User: The target is UPF0102 protein GX943_03060 from Paceibacterota bacterium.

Target sequence: MAKPPVKLKKKIFSKKLLSNLSFKQGCLAETIASAFLTKNNYQILARNLRFKNHELDIIALDLQYDEYVFTEVKWRKNNRFGEGSDAVDYKKILSMQIVAKQWLKKQKFPKAWRFDIISLVGNLQSQNLKIRHFKNITWL

Starting minibinder: DIIKKFQKKNIDILKEFAKYLKESDLKKESRELLKAIKILEKLVKEGKEKEFDKALEKIMKKFLNN

Modelled complex:
Amino acid sequence: MAKPPVKLKKKIFSKKLLSNLSFKQGCLAETIASAFLTKNNYQILARNLRFKNHELDIIALDLQYDEYVFTEVKWRKNNRFGEGSDAVDYKKILSMQIVAKQWLKKQKFPKAWRFDIISLVGNLQSQNLKIRHFKNITWL
Amino acid sequence: DIIKKFQKKNIDILKEFAKYLKESDLKKESRELLKAIKILEKLVKEGKEKEFDKALEKIMKKFLNN
């Protein structure tokens, strides 16, 4: 097997390290979002669910309204484009619905349910991190 | 611990690259990278996460042209 040029190998290893950093940031963001929900009277029921090629970040129980809450976590380092730039992504909502439907079939107690977004803006390891909770992003 | 797993995985990736450099007759660069990796390992033991991240960024700039 021929060895790749040094320049290409440097790019390969750089991409591996950057991918690992992106994974770490995703895990931290979801952990922070879960703690935020727990602190605000939610119970975490599941995290990082997958069904076929679809993912769902967090499933929680809203203890105030007794609802299942399917939550997407979004993280941005800064808020240059404003809050409105996170408009609802129709394809992501459909993808979340696929996992949510499979999960709901397994529950013994029917409850109302909704989709939420938790938006994290800033440095995930800083006290200046801004957390926003957008509830019921679809009323479908 | 997510932080320590991330730190160990990054160190393992850098060690693999140091092995590639040695096998490619870039022995001086390989030795310099291994010295920098030892600094990262010390920072993991000391729990110095911010210093680890800064040192990792310097290593990527020096050895991986980022």

Reply: All structures and binding changes here are computational predictions, not experimental observations.

User: The binder's Leu14, in helix 1, only grazes the target's Leu17. What does L14A do?

Reply: Predicted binding is far weaker, and the mutant has no reliable placement on the target. So little direct contact suggests that leucine's bulk may support the binder's own fold.

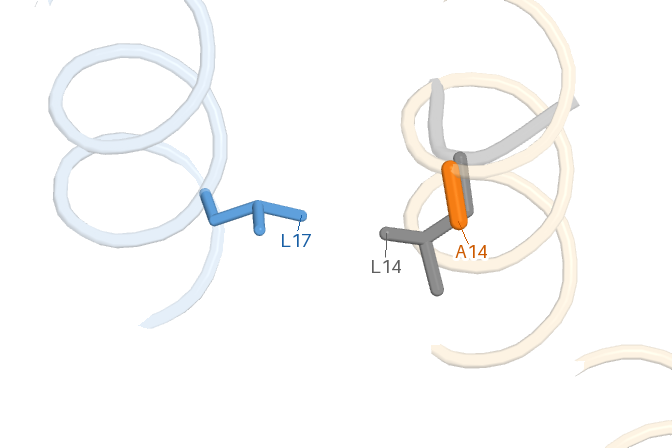
L14A beside target Leu17, with the old side chain gray, the new one orange and target residues blue. Only one of the repeated predictions is pictured each time, with dashes for its possible hydrogen bonds; only those that persist from model to model count as bonds in the text.

User: Binder Phe6 lies against target Lys24 and makes a backbone hydrogen bond to Asn20, while Met60 in helix 3 meets target Leu17 and Leu18. How about F6L+M60N?

Reply: It ranks far worse, with no dependable bound structure. Reduced hydrophobic packing may be responsible, but neither mutation can be blamed individually.

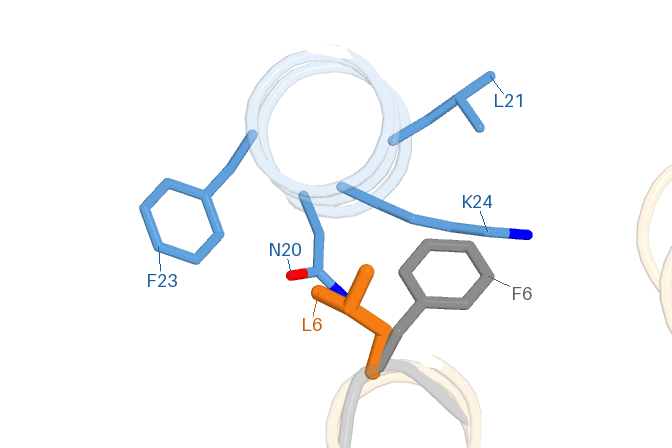
F6L overlaid on the earlier pose, with target Asn20, Leu21, Phe23 and Lys24.

User: And N10W? Binder Asn10 touches the target's Leu17 and hydrogen-bonds to its Asn20.

Reply: This mutant is predicted to bind worse, and its position is uncertain. Tryptophan is probably too bulky for a spot that held a small polar group.

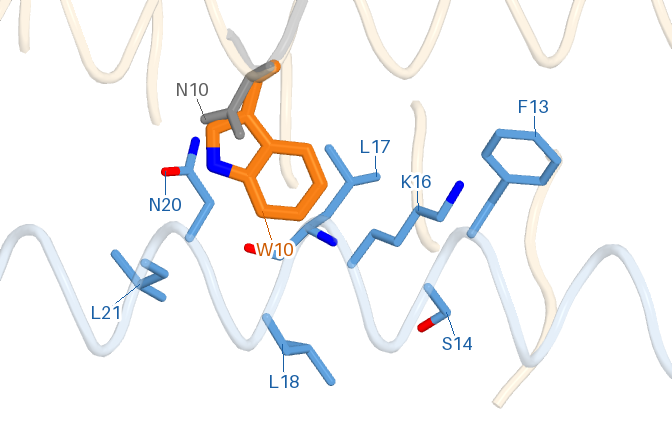
N10W overlaid on the earlier pose, among target residues including Leu17 and Asn20.

User: F6M+K9Q changes Phe6 again, along with binder Lys9, which rests on target Asn20. What happens?

Reply: Predicted binding is about the same, so the starting design remains the running best. Met6 packs against target Phe23 and Lys24, while Gln9 only brushes Asn20. Methionine's flexible, nonpolar chain may stand in for the ring.

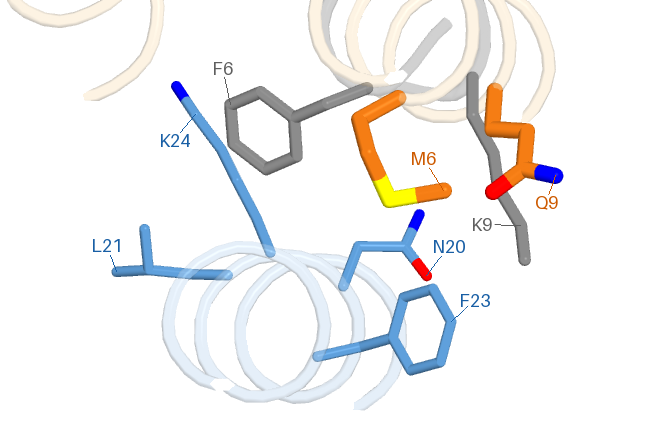
F6M+K9Q with target Asn20, Leu21, Phe23 and Lys24.

User: Binder Glu49, in helix 3, forms a salt bridge with target Lys24 and a hydrogen bond with Gln125. Does E49D matter?

Reply: The ranking hardly moves, and the mutation is not kept. The shorter Asp49 makes no consistent target contact, suggesting that those polar links contribute little.

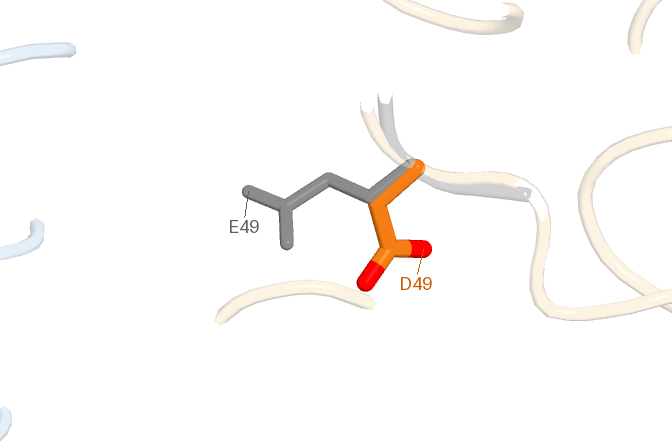
E49D with the old binder overlaid on the new pose and no target residue near enough to draw.

User: What about L14G, at the binder leucine that skims target Leu17?

Reply: The modelled interaction gets far weaker, with no trustworthy pose. Like alanine, glycine removes bulk that may brace the fold, and it also tends to loosen helices.

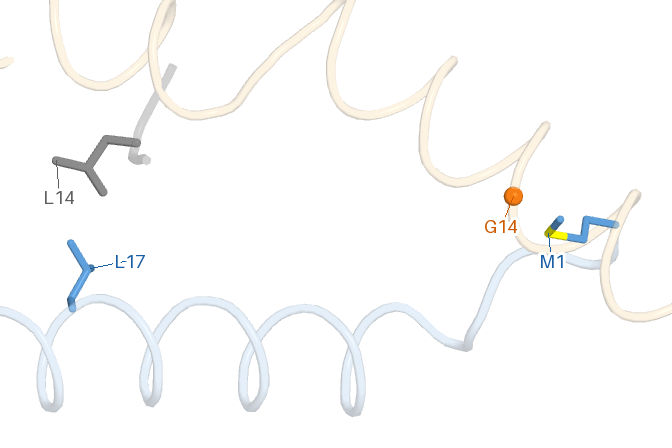
L14G overlaid on the earlier pose, with target Met1 and Leu17.

User: Binder Asp53, in helix 3, also forms a salt bridge with target Lys24. How does D53E fare?

Reply: Predicted binding is stronger, making this the running best. Glu53 keeps the bridge. Elsewhere, binder Ile2 gains packing against target Leu28, and binder Glu16 gains a salt bridge to target Lys16. The longer acid may let the binder settle more favorably while still reaching Lys24.

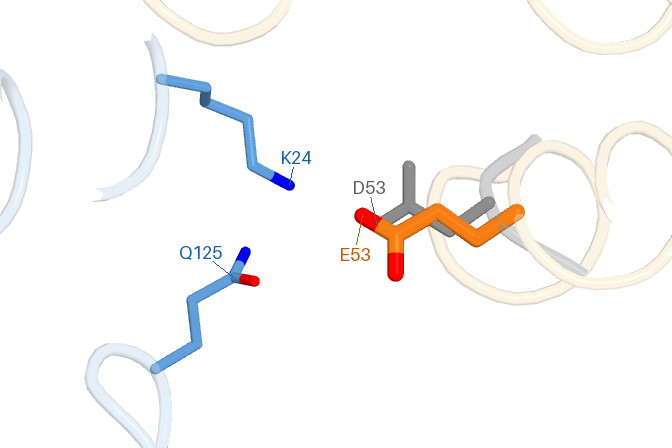
D53E with target Lys24 and Gln125.

User: On that background, what does Y20A do? Binder Tyr20 lies against target Val6 and Lys9.

Reply: It ranks about level with the running best, so tyrosine stays. Ala20 contacts target Phe13, while binder Ile13 loses its contact with that ring. The interface seems able to rearrange around the smaller residue.

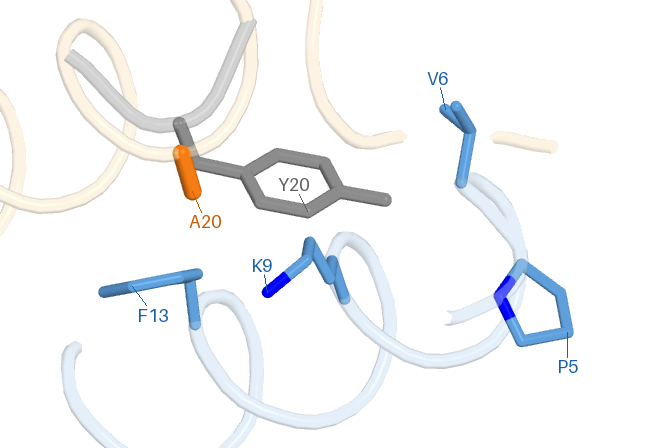
Y20A with target Pro5, Val6, Lys9 and Phe13.

User: K9R+E53I alters the binder's lysine on target Asn20 and its glutamate paired with target Lys24. What is the result?

Reply: The pair is predicted to bind worse. Arg9 still rests on Asn20, but Ile53 scarcely reaches Lys24. Losing the salt bridge is the likely cost, though arginine could contribute.

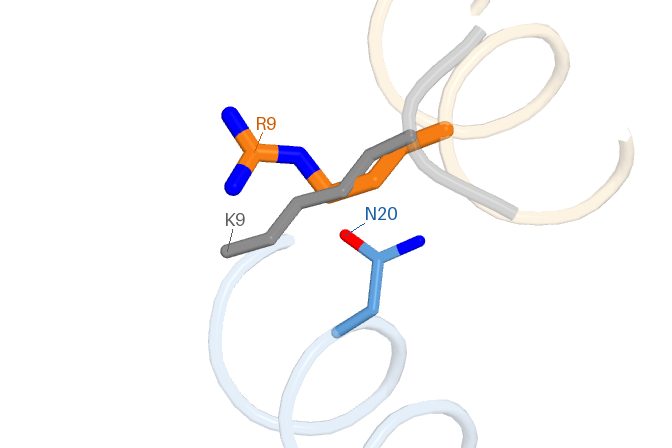
K9R with target Asn20.

User: Binder Ile3 lightly touches target Lys24 and Gln125, and binder Leu64 sits against target Lys10, Phe13 and Ser14. What of I3Y+L64F?

Reply: Predicted binding is weaker. Tyr3 packs against Gln125 and hydrogen-bonds to it, and Phe64 adds target Leu17 to leucine's contacts, but binder Glu16 loses its bridge to target Lys16. Either larger side chain might shift the binder enough to outweigh the added contacts.

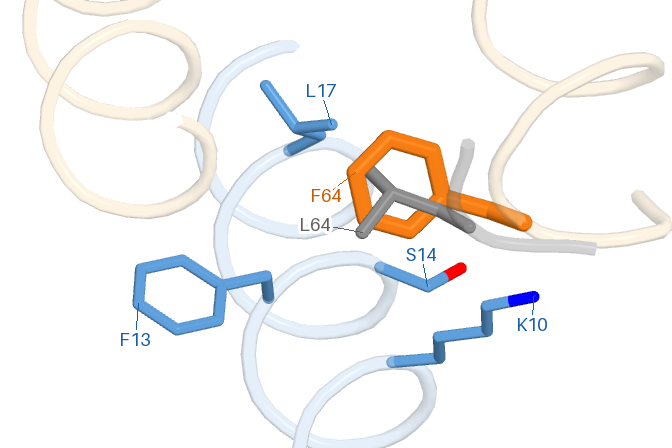
L64F with target Lys10, Phe13, Ser14 and Leu17.

User: In helix 1, binder Ile13 contacts target Phe13, Lys16 and Leu17. How does I13A compare?

Reply: It ranks far worse. Ala13 instead meets target Trp139, while binder Phe6 loses its backbone hydrogen bond to Asn20 and binder Leu26 leaves target Val6. Isoleucine's hydrophobic bulk probably holds the binder in place along the target helix.

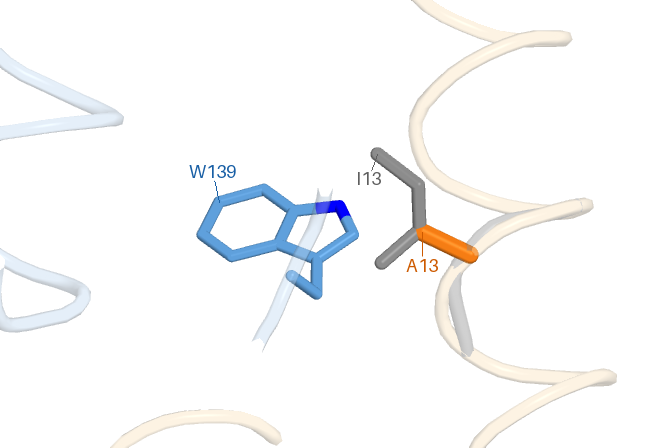
I13A with target Trp139, the old binder overlaid on the new pose.

User: One turn along, binder Phe17 lies against target Lys9, Lys10 and Phe13. What follows from F17E?

Reply: The modelled interaction gets much weaker, and no convincing complex emerges. Nearby lysines do not guarantee a home for an acid: the ring probably covers their hydrocarbon stems and Phe13, which glutamate would do poorly.

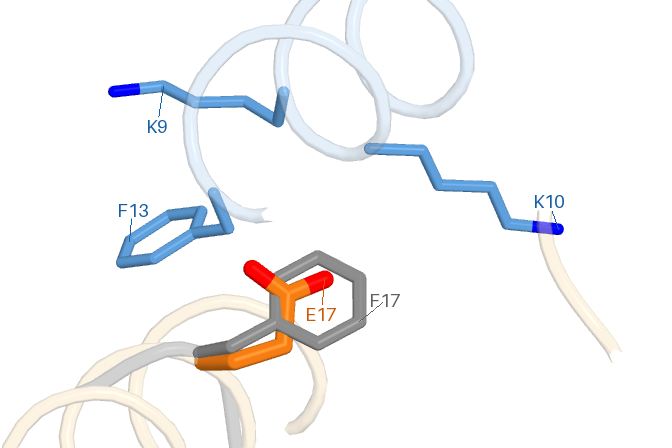
F17E overlaid on the earlier pose, with target Lys9, Lys10 and Phe13.

User: In the running best, Phe6 contacts target Asn20, Leu21 and Lys24, and Met60 contacts target Leu17 and Leu18. What does F6Y+M60D give?

Reply: This mutant is predicted to bind better and becomes the running best. Tyr6 preserves the packing and the backbone hydrogen bond to Asn20. Asp60 still touches Leu17 and hydrogen-bonds to target Ser14, as binder Asn65 now does too. Those new bonds may explain the gain, but the two mutations' effects cannot be separated.

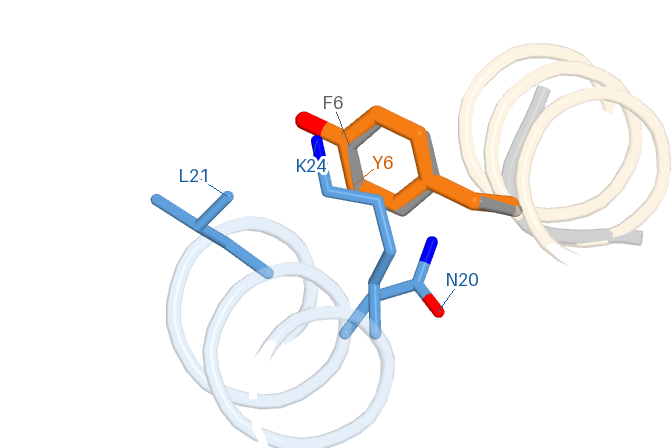
F6Y with target Asn20, Leu21 and Lys24.

User: Binder Asn10 still touches target Leu17 and hydrogen-bonds to Asn20. What about N10S?

Reply: Predicted binding is stronger, so Ser10 joins the running best. It keeps the Asn20 bond without the Leu17 contact, and binder Ile2 gains packing against target Lys24. A smaller polar residue may let the helices sit closer, which also fits tryptophan's poorer result.

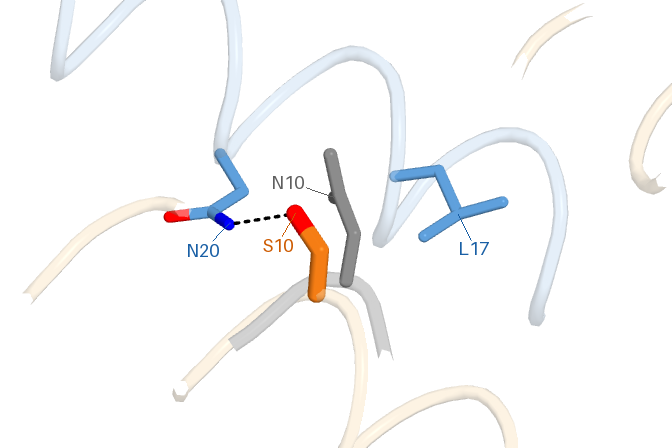
N10S with target Leu17 and Asn20.

User: Binder Glu16 rests on target Phe13 and forms a salt bridge with Lys16. How does E16A rank?

Reply: Far worse, with no reliable bound arrangement. Alanine removes both the charge and most of the side chain, so the loss may reflect both the bridge and the packing.

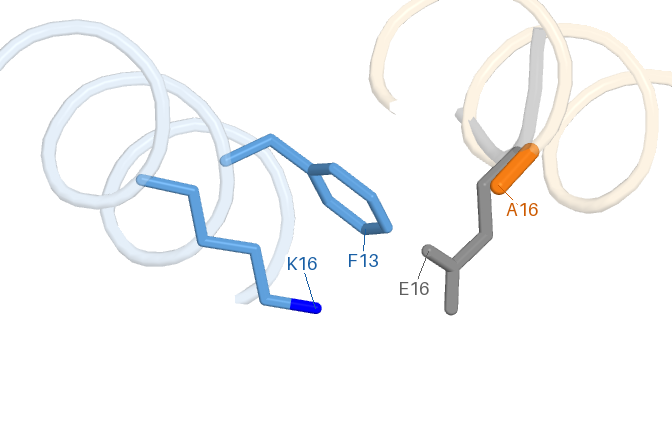
E16A overlaid on the earlier pose, with target Phe13 and Lys16.

User: And L26V, in the binder loop where Leu26 meets target Val6?

Reply: Predicted binding is essentially unchanged, and leucine is retained. Val26 makes only glancing contact with Val6, so close packing at this edge seems dispensable.

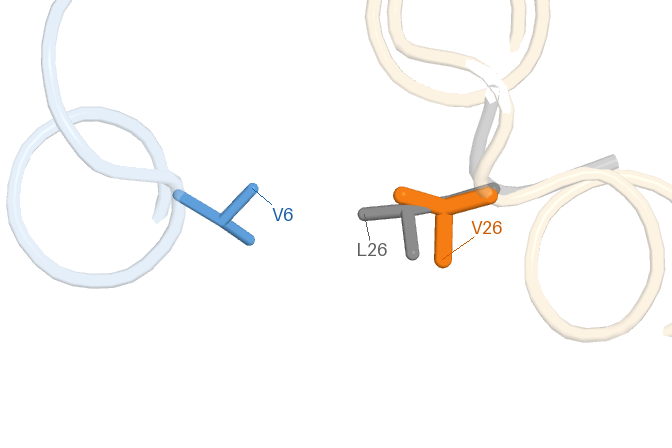
L26V with target Val6.

User: Which design is best overall?

Reply: The one carrying F6Y+N10S+D53E+M60D. It ranks far better than the start, and its interface is predicted with confidence.

Its sequence: DIIKKYQKKSIDILKEFAKYLKESDLKKESRELLKAIKILEKLVKEGKEKEFEKALEKIDKKFLNN

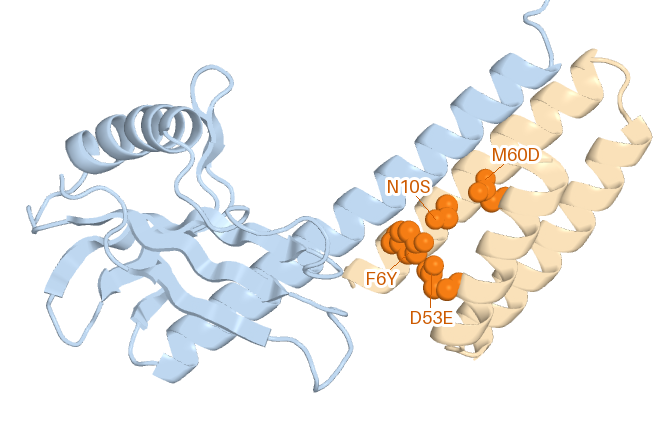
The final complex, with the target pale blue, the binder pale orange and side chains that differ from the start as orange spheres.

User: What does this target want from a binder?

Reply: The predictions favor a hydrophobic face on binder helix 1, with Ile13 and Phe17 covering the target's surface around Phe13 and Leu17, and Leu14 probably supporting the fold. Around it, they favor glutamates at binder positions 16 and 53, paired with target Lys16 and Lys24, and a small polar serine at position 10 facing target Asn20. Binder Tyr6 and Asp60 are favored as a pair, the ring against target Leu21 and Lys24 and the acid bonded to target Ser14.

Binder positions 20, 26 and 49 tolerate the smaller residues tried. The predictions argue against trimming positions 13, 14 or 16 to alanine, placing an acid at 17, or crowding position 10. Less certainly, because these mutations come in pairs, they disfavor removing the charge at 53, enlarging 3 and 64 together, and combining leucine at 6 with asparagine at 60.